Interviewer: The target is the RNA chaperone Hfq from Enterococcus, with this sequence: MENRTTERQKAFRPKRPVKRMPNQRELLERKKGQLVKVAFLDGKMVTGTLLEIGKYECLLAVKEKEQPVIVYKHAIKYLY

The starting nanobody, numbered sequentially along its chain, is: EVQLVESGGGLVQAGGSLRLSCVASGITISRRSMAWYRQPPGNERDWVATISGGIAYYADSVKGRFTVSRDNAKNTLYLQMNSLEPEDTATYYCWDERSQIWGQGTLVTVSS

Modelled complex:
């Protein structure tokens, strides 16, 4: 597992293309540090910067809040 | 008028350290969610770190090497950058979540 690789590690790992659809966690990781819009099941929306992605929750920095807002994944309808 | 002014950028050898400063005016930075972003040459702006609720959050690529902090008396946000790599070369920007204002940027160049 690595976000960065070195030539030593690449020398023993066969290179092949990855063509599968990214899973939910991978899609969320791509959005860390980005401004996202979260639509909740109750119809409300929140906009904020995605800071962290936990097993059951995300943390967002929201414009008027001094602390991160905890967003529980099960309450999310969609996110973009 | 809200203003964020970054400084402390420069040329440094790989493995070196640098501390960036972001001096804020028109706002008080205490208790705010503030962040550092960077734009490598020819690339899009990437998130580096955020301080919010007294806790620091980091991009995976800088975790363990960079530290964000603030000095409320000086109204200044800092980014301590250690173990610098050539891939850290970028213009670094300070950002305030509440005002949605960017600073003008400070260039960091890491030579091998």
């Amino acid at each position: 597992m690595e976000n960065r690789t070195t030539e030593r590690q690449k020398a023993f790992r066969p290179k092949r293309p990855v063509k599968r659809m990214p899973n939910q966690r991978e899609l969320l990781e791509r959005k860390k540090g980005q401004l996202v819009k979260v639509a909740f099941l109750d119809g409300k929306m929140v906009t904020g910067t995605l800071l962290e992605i936990g097993k059951y929750e995300c943390l967002l920095a929201v414009k008027e809040k001094e602390q991160p807002v905890i967003v529980y994944k099960h309450a999310i309808k969609y996110l973009y | 008028e809200v203003q964020l002014v970054e400084s402390g950028g420069g040329l440094v050898q790989a493995g070196g350290s640098l501390r960036l400063s972001c001096v804020a005016s028109g706002i008080t930075i205490s208790r705010r969610s503030m962040a550092w972003y960077r734009q490598p040459p020819g690339n899009e702006r990437d998130w580096v770190a955020t301080i919010s609720g007294g806790i620091a959050y980091y991009a995976d690529s800088v975790k363990g090497r960079f530290t964000v902090s603030r000095d409320n008396a000086k109204n200044t946000l800092y980014l301590q950058m250690n173990s610098l790599e050539p891939e850290d070369t970028a213009t670094y920007y300070c950002w305030d979540e509440r005002s949605q204002i960017w600073g003008q940027g400070t260039l960091v160049t890491v030579s091998s």

Designer: Every structure and every effect on binding discussed here comes from a computer prediction, and none is measured.

Interviewer: How does S33L/Y57L/R98W affect recognition of the target?

Designer: Predicted recognition suffers badly, and no reliable binding arrangement emerges. In the starting design, our reference, CDR2 residue Y57 lies against target L51, E52, L59 and P68, while the binder's S33 and R98 only graze Hfq. Leucine may cover that largely hydrophobic patch less well than a ring, though the two bulkier substitutions could also contribute.

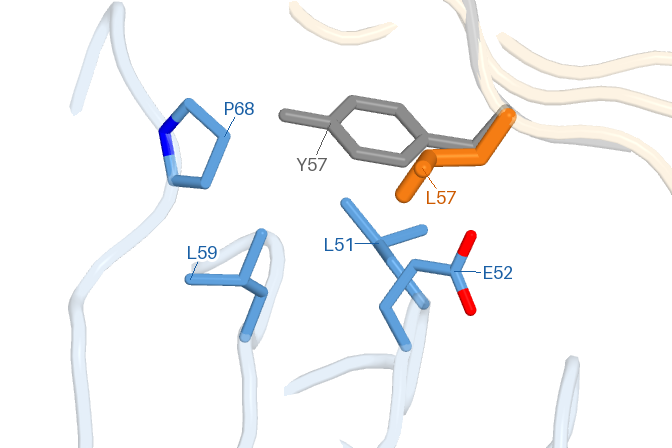
Y57L, overlaid on the reference pose by target L51, E52, L59 and P68, with the old side chain gray, the new one orange and target residues blue. In every panel, a dashed line is a polar contact in that particular model; the discussion ignores those that don't recur across predictions.

Interviewer: How does G53S/E97R fare against the reference?

Designer: It is predicted to fare far worse, with no dependable pose. The binder's G53 makes a backbone-to-backbone hydrogen bond with target E66, and E97 in CDR3 hydrogen-bonds to target T49 and touches A61. Serine may restrict the loop's shape, and arginine puts a long, positive side chain near target K63. Either could be responsible.

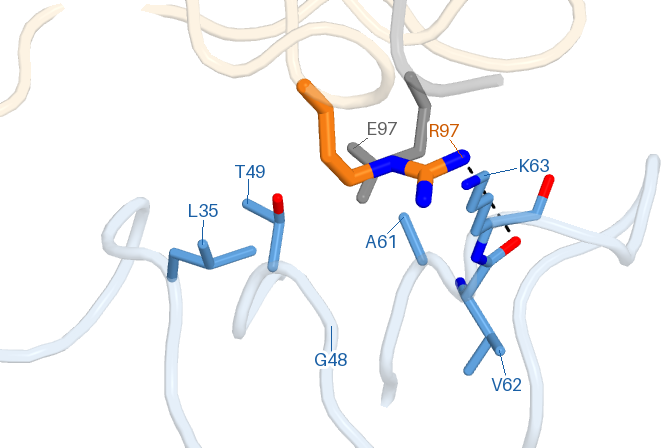
E97R near target T49, A61 and K63.

Interviewer: Evaluate R31K/Y57L/Y58D for me.

Designer: It probably underperforms the reference by a wide margin, and the model cannot place it convincingly. R31 in CDR1 normally forms a salt bridge with target E66, while Y58 only brushes target K32. Losing the ring at binder position 57 is again a suspect, but it is not isolated.

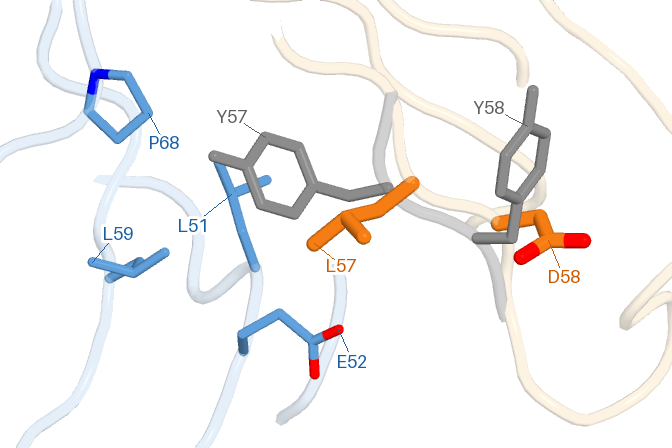
Y57L and Y58D, overlaid on the reference pose, with target L51, E52, L59 and P68.

Interviewer: Would you estimate that G53L/Y58R/E97R improves, impairs or maintains binding?

Designer: It likely impairs binding severely, leaving no trustworthy pose. Once more, the binder residues that hydrogen-bond to target E66 and T49 are both replaced. Arginine at binder position 58 also adds positive charge near target K32, which might be repulsive.

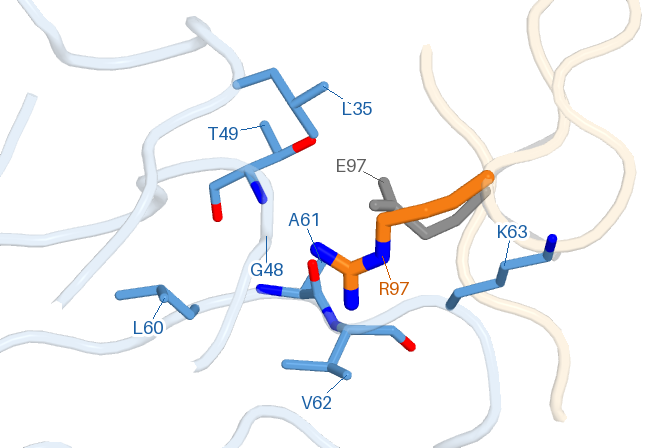
E97R, overlaid on the reference pose by target T49, A61 and K63.

Interviewer: Help me understand what S33Y/G53L/E97V does to recognition.

Designer: Modelled recognition falls sharply. The binder shifts, and its new Y33 contacts target A61, E66, Q67 and P68 and hydrogen-bonds to the Q67 backbone. Binder S52 trades P68 for a hydrogen bond to the E66 backbone. However, L53 loses glycine's backbone bond, and V97 touches target K63 instead of bonding to T49. The new contacts apparently cannot make up for the original ones.

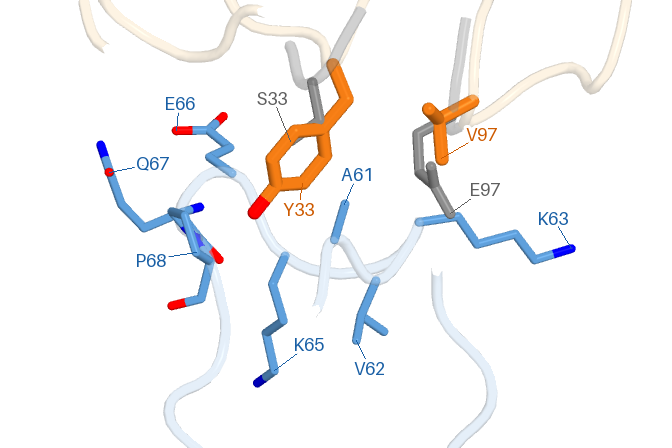
S33Y and E97V with target A61, K63, E66, Q67 and P68.

Interviewer: How does W95F/R98Q fare?

Designer: Far worse than the reference, by prediction, and the contacts don't explain it. Neither residue at binder position 95 touches Hfq consistently, and both residues at 98 only skim target K63.

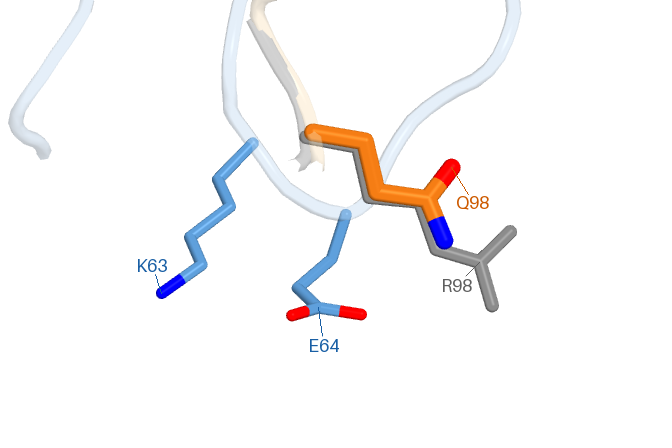
R98Q beside target K63 and E64.

Interviewer: What is your evaluation of S33D/T50N/R98I?

Designer: It probably falls far short of the reference, with no credible docking. The binder's T50 rests against target L51, and asparagine may be too polar for that neighbour. Aspartate at binder position 33 brings negative charge near target E66, and R98I removes a positive charge from the edge of the site. Their effects cannot be separated.

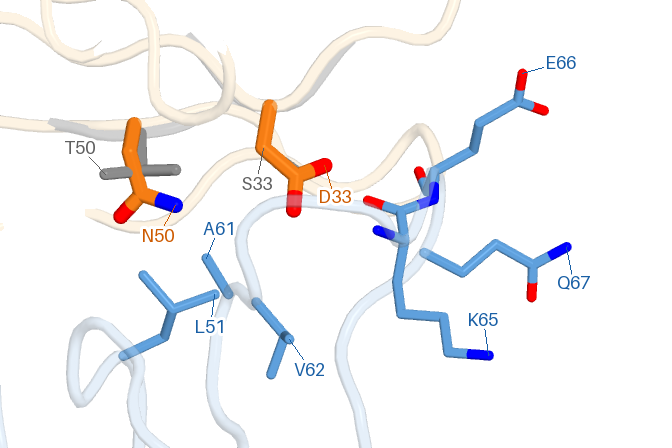
S33D and T50N, overlaid on the reference pose, with target L51, A61 and E66.

Interviewer: What do you estimate S33A/S52V/Y57F does to binding?

Designer: It likely improves binding and becomes the reference. Binder F57 keeps tyrosine's contacts with target L51, E52, L59 and P68, so the hydroxyl seems dispensable. V52 reaches target Q67 as well as P68, A33 stays in light contact with A61, and framework W47 gains target L51. Each substitution removes a hydroxyl, which may make this surface easier to bury, though the credit belongs to the set.

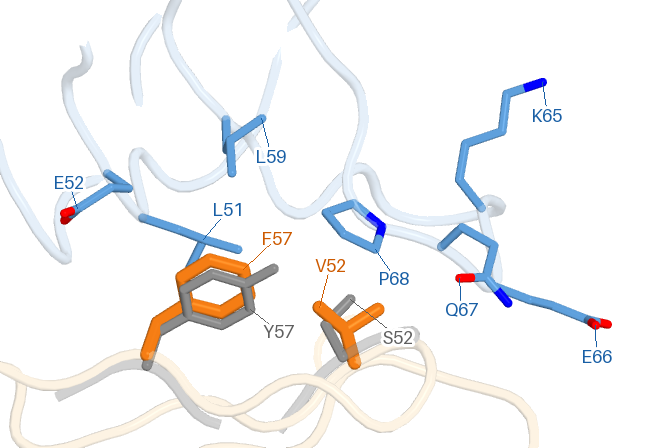
Y57F and S52V with target L51, E52, L59, Q67 and P68.

Interviewer: How is recognition affected by G53N/I55L?

Designer: It is expected to suffer greatly, and no settled pose appears. Binder I55 has only a glancing contact with target P68, whereas G53 supplies the backbone bond to E66. I suspect the glycine more, since it allows backbone shapes that other residues resist, but both change together.

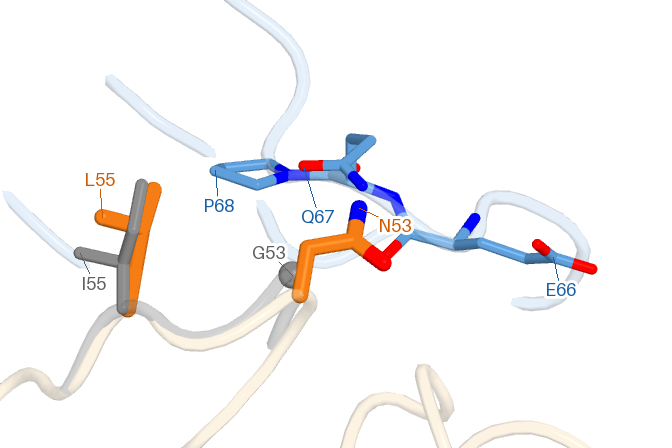
G53N and I55L, overlaid on the reference pose by target E66, Q67 and P68.

Interviewer: Describe briefly how R31K/E97Q fares.

Designer: It fares better in the prediction and is carried forward as the reference. Binder Q97 retains the hydrogen bond to target T49 and the contact with A61, and adds a hydrogen bond to the A61 backbone. Glutamine is about the size of glutamate, but its amide can donate hydrogen bonds as well as accept them. Binder K31 still touches target E66 without the salt bridge. The added bond is a plausible source of the gain, though neither substitution is tested alone.

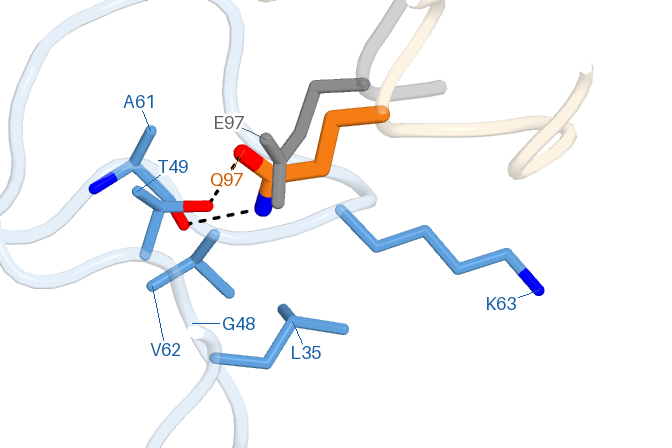
E97Q with target T49, A61 and K63.

Interviewer: How would you evaluate F57D/Q97I?

Designer: It probably underperforms the reference heavily, and its placement is unresolved. Aspartate replaces the binder's ring with a small charged group facing two target leucines and the like-charged E52. Isoleucine cannot make the side-chain hydrogen bonds that Q97 offers target T49 and A61. Both changes look chemically mismatched.

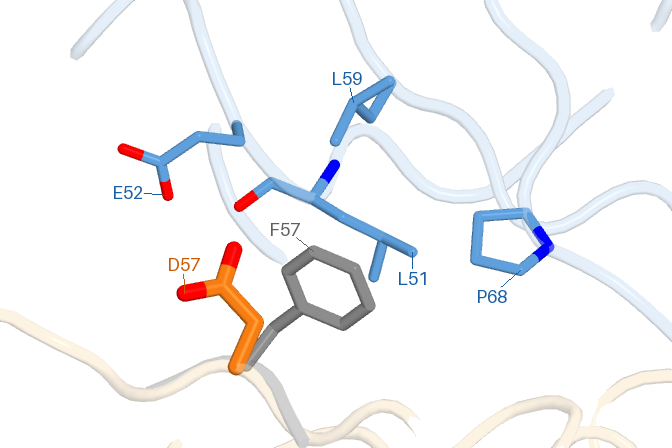
F57D, overlaid on the reference pose by target L51, E52, L59 and P68.

Interviewer: Does T50A/G53A improve, impair or maintain binding?

Designer: It likely impairs it greatly. Binder A50 hardly reaches target L51, and A53 touches Q67 instead of bonding to the E66 backbone. Binder V52 exchanges target Q67 for L51, and K31 loses E66. Even small substitutions here seem to loosen the hold on the target's loop.

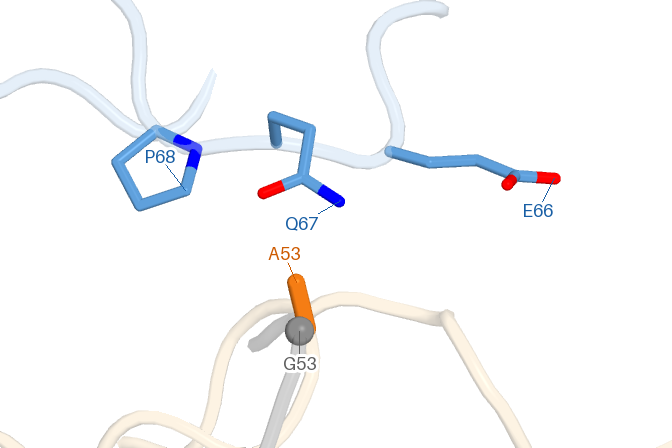
G53A by target E66, Q67 and P68, with the old binder overlaid on the new pose.

Interviewer: What happens to recognition with G53P/F57R?

Designer: Computed recognition is much poorer, and the pose moves. Binder P53 touches target E66 without the backbone bond, perhaps because proline is rigid and has no backbone NH. R57 keeps target L51 and forms a salt bridge with E52, but gives up L59 and P68. Binder V52 loses target Q67, while Q97 picks up L35. The new charge pair does not rescue this combination.

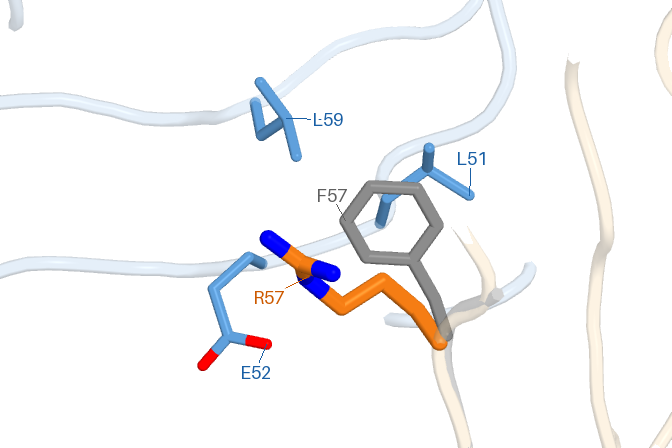
F57R by target L51, E52 and L59, with the old binder overlaid on the new pose.

Interviewer: And how does A33G/V52A/W95Y fare against the reference?

Designer: It is predicted to fare much worse. Binder G33 has no lasting contact, A52 keeps target P68 but loses Q67, and Y95 lacks the contact with target L35 that W95 makes in the reference. The binder shifts, separating its K31 from E66, I55 from P68 and Q97 from its T49 hydrogen bond. All three side chains shrink, which may leave too little to steady the fit.

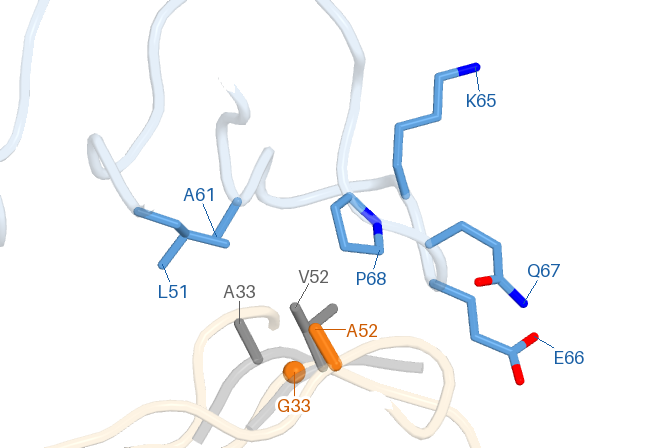
V52A and A33G with target A61, E66, Q67 and P68.

Interviewer: Evaluate G53A/F57L against the reference.

Designer: It probably underperforms by a long way. Binder A53 has no stable contact, and L57 moves to target K32 and G33, keeping only L51 of the ring's partners. In the shifted pose, binder W47 and T50 hydrogen-bond to the G33 backbone in place of Y37, while T50 loses L51 and V52 loses Q67. The glycine and the ring may together keep CDR2 in position.

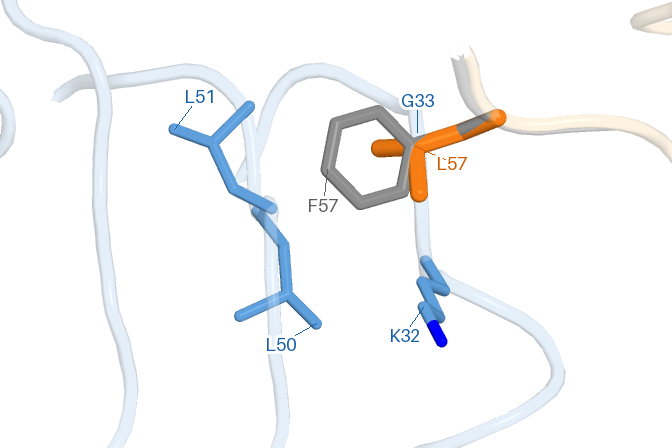
F57L by target K32, G33 and L51, with the old binder overlaid on the new pose.

Interviewer: What is your estimate for V52A/Q97M?

Designer: It likely impairs binding substantially. Binder M97 touches target L35, G48, V62 and K63, but loses the hydrogen bonds to T49 and A61. Binder A52 no longer reaches Q67, and R98 loses target K63. Broader nonpolar contact seems a poor exchange for those bonds, although V52A may share the cost.

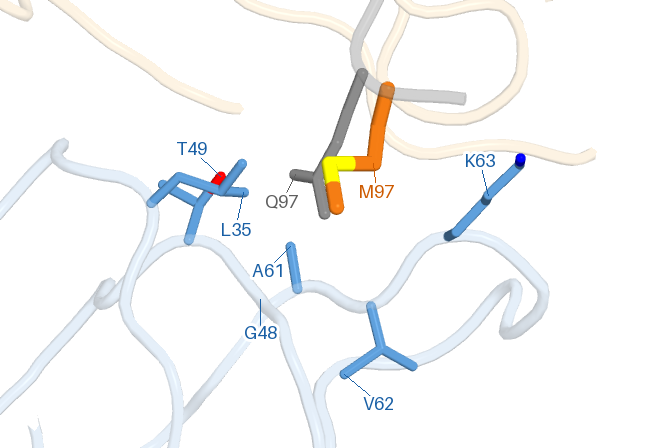
Q97M with target L35, G48, T49, A61, V62 and K63.

Interviewer: How well does K31R/V52A recognise the target?

Designer: Much less well than the reference, the prediction suggests. Binder R31 restores the salt bridge with target E66, while A52 again touches P68 without Q67. Every variant containing V52A does badly, which points to valine's bulk mattering, although that substitution never appears alone.

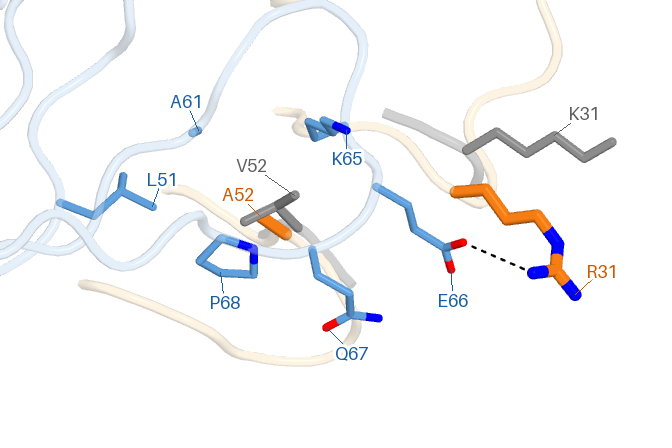
V52A and K31R with target E66, Q67 and P68.

Interviewer: Which design comes out best overall?

Designer: The one combining S33A/S52V/Y57F with R31K/E97Q. It is predicted to bind far better than the starting design, with a confidently modelled interface. Its sequence is: EVQLVESGGGLVQAGGSLRLSCVASGITISKRAMAWYRQPPGNERDWVATIVGGIAFYADSVKGRFTVSRDNAKNTLYLQMNSLEPEDTATYYCWDQRSQIWGQGTLVTVSS

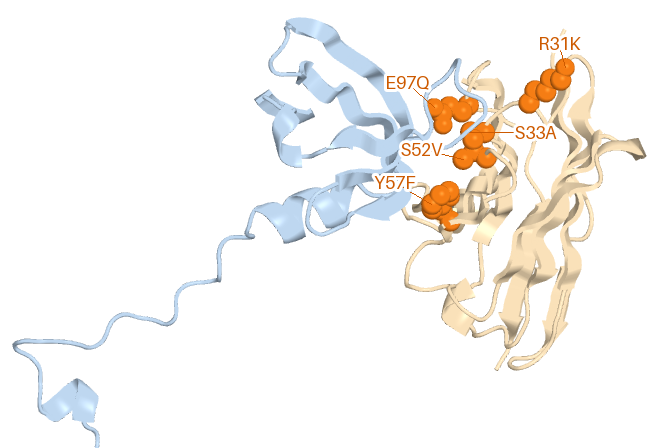
The final complex, with the target pale blue, the binder pale orange and the side chains that differ from the start as orange spheres.

Interviewer: What does this target want from a binder?

Designer: The predictions favor an aromatic ring at binder position 57 over target L51, E52, L59 and P68, valine at 52 against Q67 and P68, and glycine at 53 for the backbone bond to E66. At binder position 97 they favor glutamine, which hydrogen-bonds to both T49 and the A61 backbone. Alanine suits binder position 33, and lysine at 31 serves without a salt bridge.

Around that core, the best model has binder W47 and T50 against target L51, Y37 bonded to the G33 backbone, I55 on P68 and W95 on L35. Binder D60 and R98 form salt bridges with target K32 and E64, respectively.

The predictions disfavor variants that replace the binder's G53, lose the ring at 57, shrink 52 to alanine, enlarge 33, or put arginine or a hydrophobic residue at 97. Because substitutions always come in groups, these preferences are inferences. Overall, the predictions favor modest changes that preserve the pose and its hydrogen bonds over extra contacts or salt bridges gained at their expense.